Tuning a minibinder against a helix-turn-helix domain

A tryptophan on one of the target's helices offered its broad aromatic ring to several binder side chains at once. Around it lay a phenylalanine, a proline, stretches of accessible backbone and a scattering of lysines. The target was a helix-turn-helix domain protein from Methylophaga, possibly just one domain of it, and its partner was a 94-residue minibinder.

Target sequence: MQKKAKNRAEIIEQLKERMNSFKLTVTHDPLVPEWLAADMLRLKSDVFVEIVLLDDCPLKPIYKSGGRFYRLDDIAEFYETYE

Starting binder: LRRLLRRLRDLLTPFMAPRGLQVRILQAILPDAEQPNAQYFFAASRIGDDPGDDVGKIAVILDPAGRVEGFYRDENDEQHDFSPEQVAEVARIL

Structure prediction before any mutation:
Amino acid sequence: MQKKAKNRAEIIEQLKERMNSFKLTVTHDPLVPEWLAADMLRLKSDVFVEIVLLDDCPLKPIYKSGGRFYRLDDIAEFYETYE
Amino acid sequence: LRRLLRRLRDLLTPFMAPRGLQVRILQAILPDAEQPNAQYFFAASRIGDDPGDDVGKIAVILDPAGRVEGFYRDENDEQHDFSPEQVAEVARIL
């Protein structure tokens, strides 16, 4: 295994494990609460929000009970480009 | 709901003070059709530091049967479960 050879599937599995560690439900299309989305990207929450509000950001918030959420797959895609 | 989060934060503050940590509200996730638990999340930061400089996370989880779980996850990703006494204190305000 190459030390830089993280693929999308490996990123998704690691992110699912982090969701499970906080007892969050992991479905086939998991939604990640905003605080954890920021944590997964190693960003402070206010920095994360500033980035997401940029016009061209591919992360789109989903609003539901409890606030803003993000699709796990979108976070994984963003992680590949952001790191 | 906001009043409950403030009461939880205030209750959790002495739980974290022996570690030199202060508590900030993050997010509440209420039960819905996709997941059955009420979940309350908080950040921990060192007392005296900027509250946004988190060193850990706190979770309080209430299942449909009324059972409460609570834990602190530190910056080394190590889990520190609440004591049974701490769980009982949380359950009394939920």

All structures and binding effects described here were computed, and none was measured.

In the starting model, the binder's Leu26, Gln27, Phe41 and Lys57 surrounded that tryptophan, the target's Trp35, while acidic binder residues paired with the target's Arg18, Lys23, Lys44 and Lys64. Each step mutated the best binder so far, called the reference, and was judged against it.

Step 1. Ile61Ala left predicted binding unchanged. The isoleucine, on the binder's third strand, had rested against the target's Lys23, whereas alanine made no lasting contact. That packing apparently contributed little, and the starting design remained the reference.

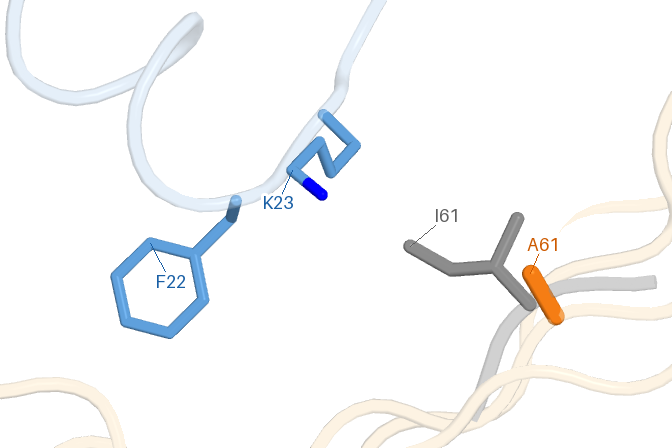
Ile61Ala beside the target's Phe22 and Lys23, with the old side chain in gray, the new one in orange and target residues in blue. Each close-up shows one of several predicted models, with close polar atoms joined by dashes; the discussion ignores those that don't recur across predictions.

Step 2. Arg73Ile was predicted to be neutral and was not kept. Isoleucine preserved this fourth-strand position's packing against the target's Ser21 and Phe22 but gave up the hydrogen bonds to Ser21, and the binder's Gln27 lost its bond to the target's Glu34 backbone. Removing a positive charge near the target's Arg18 may have offset those losses.

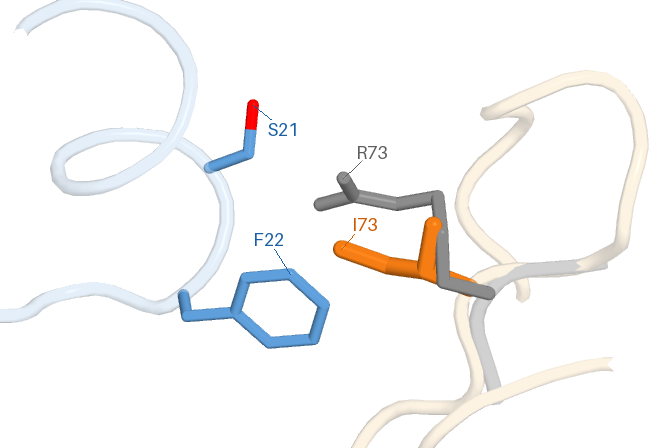
Arg73Ile with the target's Ser21 and Phe22.

Step 3. Leu26Ile + Glu69Pro ranked worse and was dropped. Ile26 still touched the target's Trp35, but neighboring Gln27 lost its contact with the target's Pro33 and its hydrogen bonds to the Glu34 and Arg68 backbone. Proline, usually a poor fit in a strand, also removed the salt bridge to the target's Lys23. Either mutation could have been responsible.

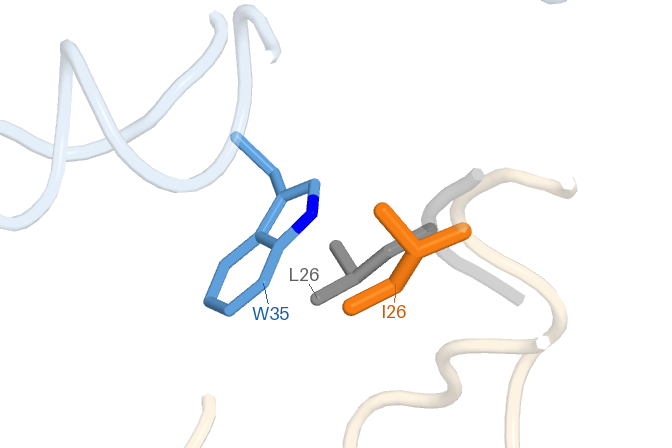
Leu26Ile next to the target's Trp35.

Step 4. Gln27Lys + Gln35Tyr was strongly disfavored by the calculation and discarded. From the first strand, Gln27 had lain against the target's Pro33 and Trp35 while hydrogen bonding to the backbone of Glu34, Gly66 and Arg68. The binder's Gln35, in a loop, had only grazed the target's Thr25. The variant could not be placed reliably, perhaps because lysine cannot both donate and accept hydrogen bonds as an amide does.

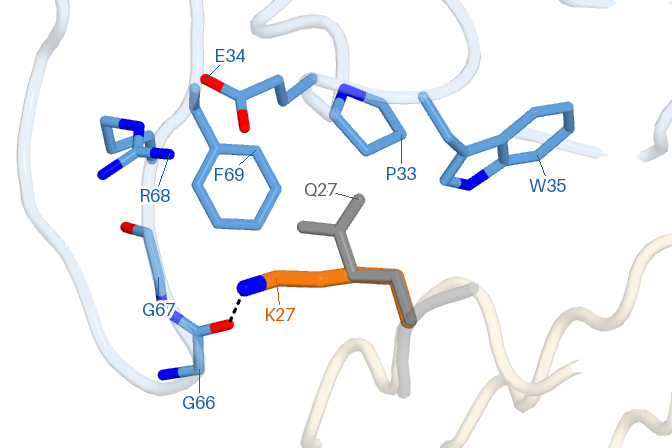
Gln27Lys among the target's Pro33 to Trp35 and Gly66 to Phe69.

Step 5. Phe41Leu + Gln79Arg was expected to reduce affinity, so the reference stood. On the second strand, Phe41 had spanned the target's Phe22, Leu24 and Trp35, but the smaller leucine reached only Trp35. Position 79, formerly just brushing the target's Ser21, now put a positive charge near its Lys23. Lost packing and repulsion were both plausible costs.

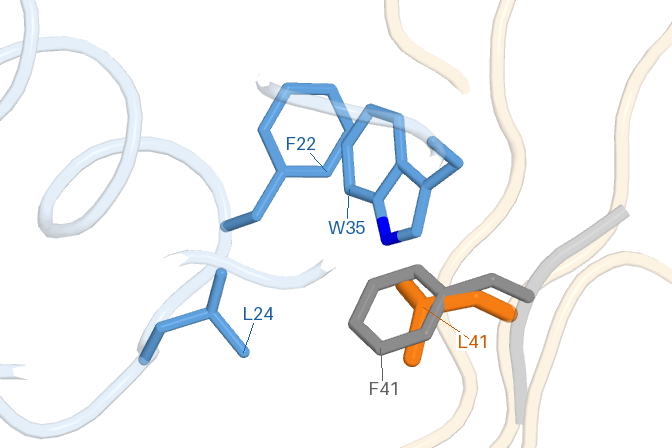
Phe41Leu with the target's Phe22, Leu24 and Trp35.

Step 6. With Asp32Glu + Ile61Phe, predicted binding was essentially unchanged, and neither mutation was retained. Glutamate maintained the loop's salt bridge to the target's Lys64. Phenylalanine touched the target's Phe22 as well as Lys23, yet the pair brought no gain. Together with step 1, this suggested that size mattered little at position 61.

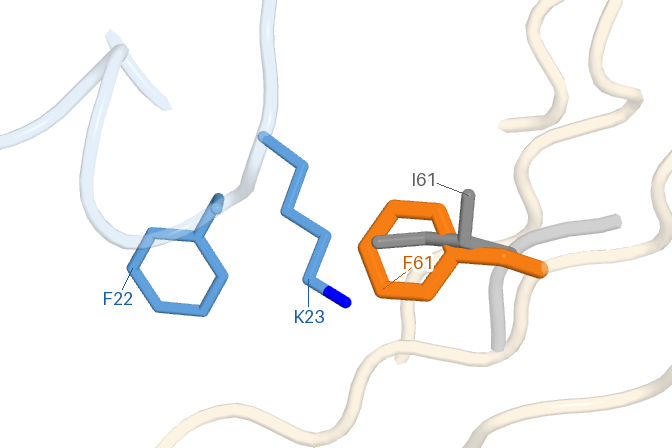
Ile61Phe beside the target's Phe22 and Lys23.

Step 7. Gln27Ile + Asp77Ala ranked far worse and was rejected. No dependable bound structure emerged. Isoleucine has no side-chain group to replace the glutamine's hydrogen bonds, and alanine cannot form the salt bridge that Asp77, on the fifth strand, had made with the target's Arg18. The two effects could not be separated.

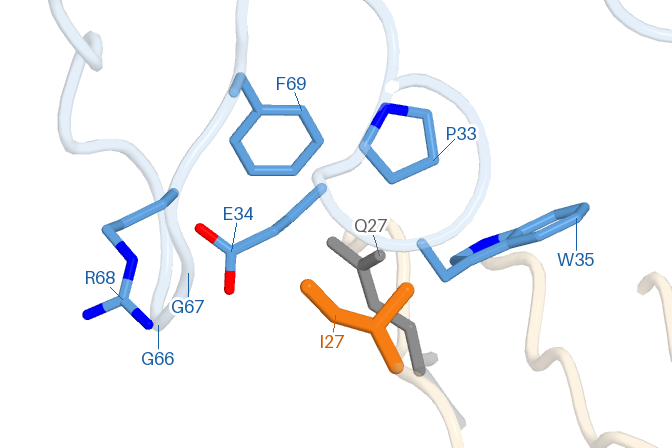
Gln27Ile among the target's Pro33 to Trp35 and Gly66 to Phe69.

Step 8. Glu69Tyr + Phe71Glu was predicted to be deleterious and was set aside. The salt bridge to the target's Lys23 moved along the fourth strand from position 69 to 71, leaving the new tyrosine without a steady partner. Phe71's packing against the target's Phe22 and Lys23 disappeared, and the binder's Arg73 now lay near Lys23 instead of Arg18. Relocating a charge pair probably could not repay the lost aromatic contact.

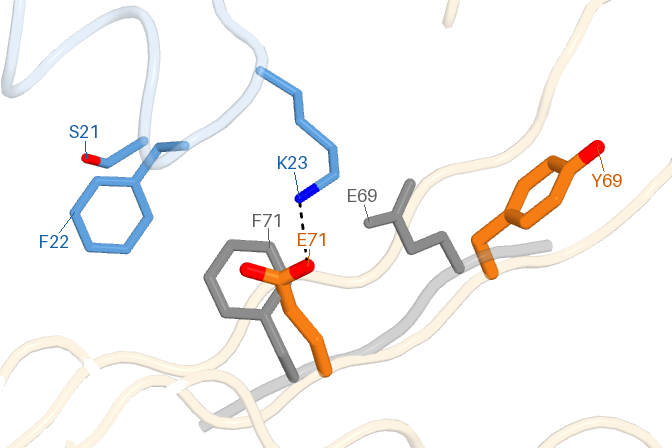
Phe71Glu and Glu69Tyr near the target's Ser21, Phe22 and Lys23.

Step 9. Gly52Ala ranked about level with the reference, which stayed in place. Both residues only skimmed the target's Lys44 from a binder loop, so the added methyl group seemed to offer nothing new.

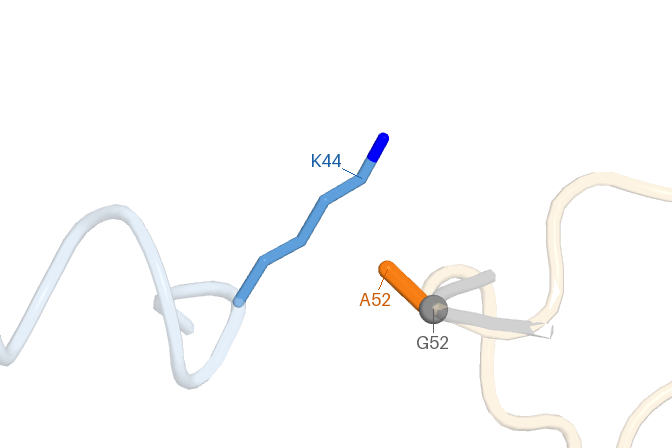
Gly52Ala near the target's Lys44.

Step 10. Gln27Met + Lys57Thr sharply reduced predicted binding and was abandoned. The variant had no trustworthy placement on the target. Methionine resembles glutamine in length but lacks its amide. Threonine is short and uncharged, whereas Lys57, on the third strand, had lain against the target's Phe22 and Trp35 and paired with its Asp39. Both changes may have hurt.

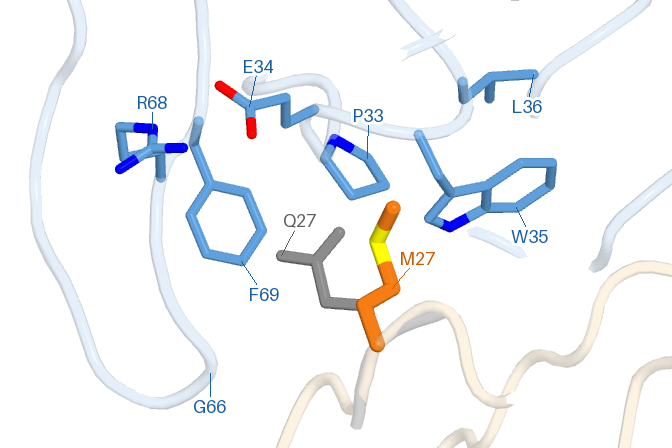
Gln27Met, overlaid on the earlier design's pose, with target residues including Pro33, Glu34, Trp35, Gly66 and Arg68.

Step 11. The calculation disfavored Leu26Ile + Gln35Leu, and neither was kept. Leu35 gained packing against the target's Thr25, and Ile26 still met the target's Trp35. However, the binder's Gln27 lost the same contacts as in step 3. The repetition hinted that a beta-branched residue at 26 unsettled its neighbor, although Leu26Ile was never tested alone.

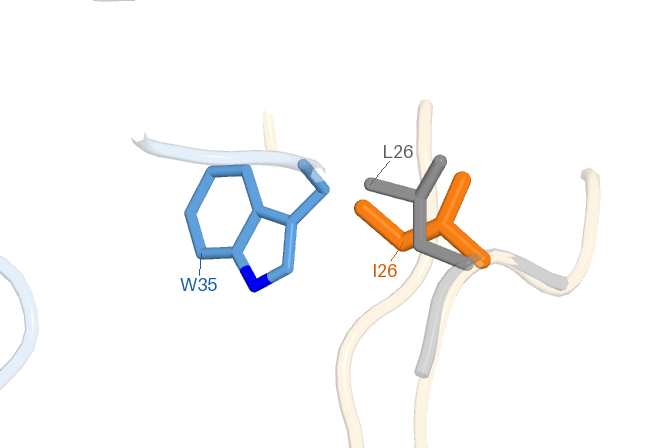
Leu26Ile against the target's Trp35.

Step 12. Gly52Asp was expected to enhance affinity and became the new reference. Aspartate packed against the target's Lys44, which glycine had hardly reached, though it also approached the like-charged Asp46. Attraction to the lysine may have helped, but no salt bridge appeared, and the contacts explained the gain only partly.

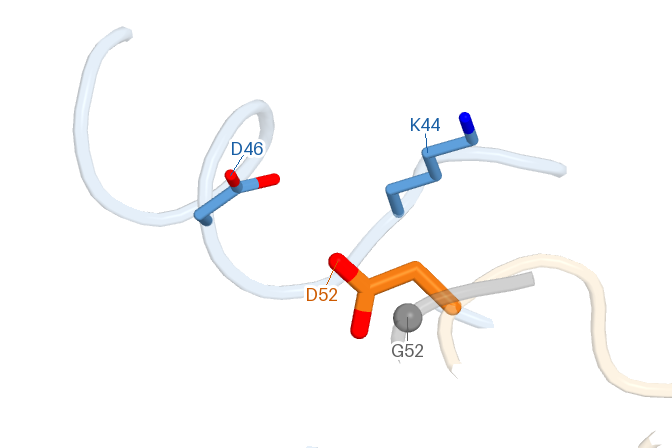
Gly52Asp with the target's Lys44 and Asp46.

Step 13. Gln39Phe + Lys57Tyr improved predicted binding, and both were carried forward. On the second strand, Phe39 traded a hydrogen bond to the target's Lys23 backbone for packing against Lys23 and Leu24. Tyr57 kept the lysine's contacts with the target's Phe22, Trp35 and Asp39, replacing the salt bridge to Asp39 with a hydrogen bond. Elsewhere, the binder's Arg73 regained hydrogen bonds to Ser21, and its Asp52 slipped off Lys44. Aromatic rings plausibly suited this largely nonpolar patch, but neither could be credited alone.

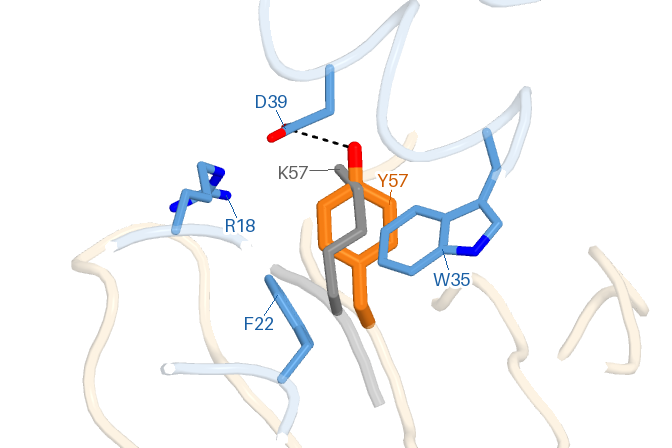
Lys57Tyr with the target's Arg18, Phe22, Trp35 and Asp39.

Step 14. Ala28Val + Phe41Trp was predicted to be strongly deleterious and was discarded. Despite its size, tryptophan touched only the target's Trp35, losing Phe22 and Leu24 just as leucine had. This suggested that shape mattered more than bulk at position 41. Valine scarcely met the target's Gly66 and lost alanine's faint contact with Ser65, and it may have shared the blame.

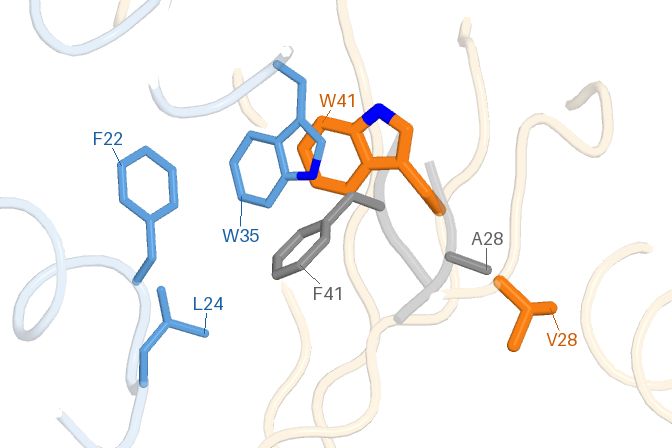
Phe41Trp and Ala28Val, shown with the target's Phe22, Leu24 and Trp35.

Step 15. Gln27Phe ranked far worse, leaving the reference intact. As with lysine, isoleucine and methionine, no reliable complex was found, and this time there was no accompanying mutation. The likeliest common cause was loss of the amide that bonded to the target's backbone.

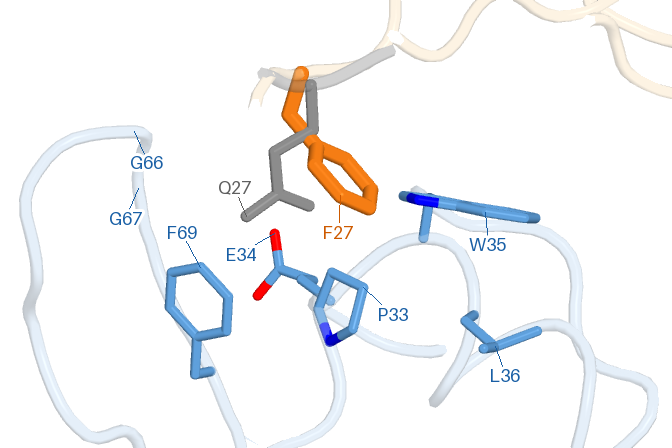
Gln27Phe, overlaid on the earlier design's pose, with target residues including Pro33, Glu34, Trp35, Gly66 and Phe69.

Step 16. Asp52Tyr was predicted to be neutral, so aspartate stayed. By now Asp52 made only glancing contact with the target's Lys44, and tyrosine did the same. In this background, a negative charge here appeared dispensable.

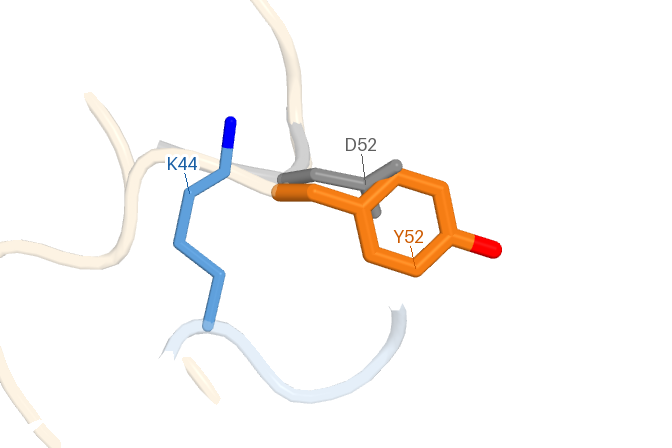
Asp52Tyr near the target's Lys44.

Step 17. Asp32Gln was expected to reduce affinity greatly and was rejected. The neutral glutamine lost the salt bridge to the target's Lys64 and found no other steady partner. The binder shifted, and its Gln27 lost hydrogen bonds to the target's Glu34 and Arg68 backbone. Since glutamate had been tolerated in step 6, the charge probably helped hold the binder in position.

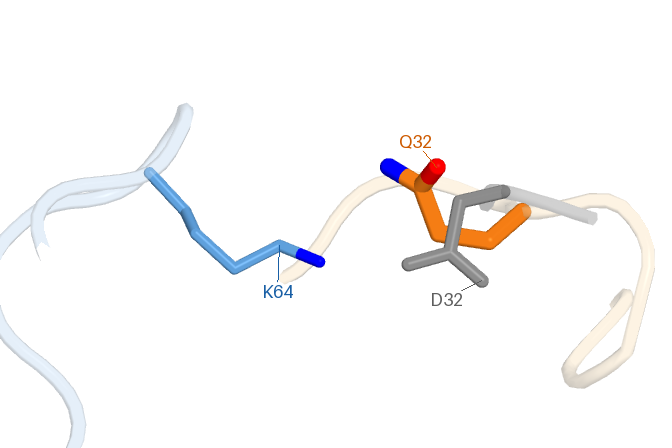
Asp32Gln beside the target's Lys64.

Step 18. Ala28Ser + Gln35Glu was favored by the calculation and adopted. Where the binder's Gln35 had barely reached the target's Thr25, glutamate hydrogen bonded to both its side chain and its backbone, a role that suits a carboxylate. Ser28 only brushed the target's Gly66. The contacts pointed toward Glu35, though the mutations were not tested separately.

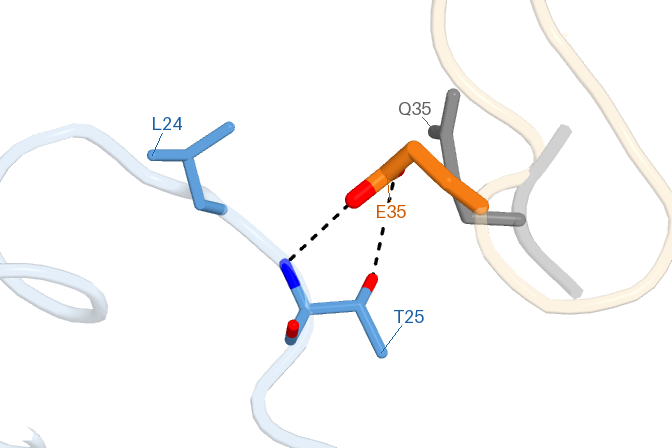
Gln35Glu with the target's Leu24 and Thr25.

The best design combined Ala28Ser + Gln35Glu + Gln39Phe + Gly52Asp + Lys57Tyr. It ranked far better than the start, and its interface was predicted with confidence.

Final binder: LRRLLRRLRDLLTPFMAPRGLQVRILQSILPDAEEPNAFYFFAASRIGDDPDDDVGYIAVILDPAGRVEGFYRDENDEQHDFSPEQVAEVARIL

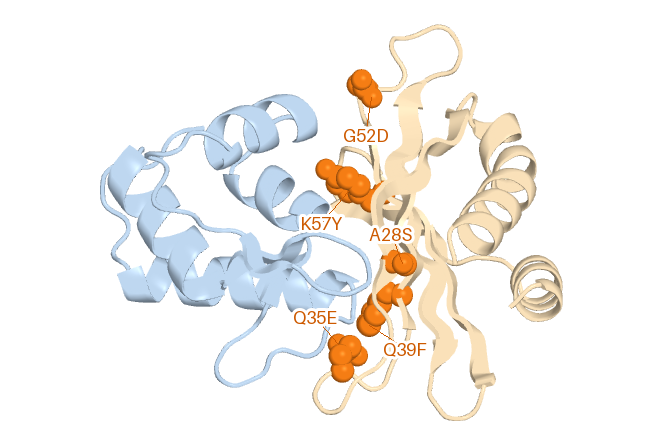
The final complex, with the target in pale blue, the binder in pale orange and side chains that differ from the start as orange spheres.

Against this target, the predictions favored a binder with glutamine at 27 to bond to the backbone around the target's Trp35, and an acidic residue at 32 to pair with its Lys64. With less certainty, because the evidence came from paired mutations, they favored phenylalanine at 39, 41 and 71 and tyrosine at 57, covering the target's Phe22, Lys23, Leu24 and Trp35, plus glutamate at 35 facing its Thr25. Aspartate at 52 helped when introduced but later proved replaceable, and binder positions 61 and 73 tolerated the changes tried.

The calculations argued most clearly against replacing Gln27 or neutralizing position 32. They also disfavored variants with isoleucine at 26, leucine or tryptophan at 41, proline at 69, or an acid in place of the ring at 71.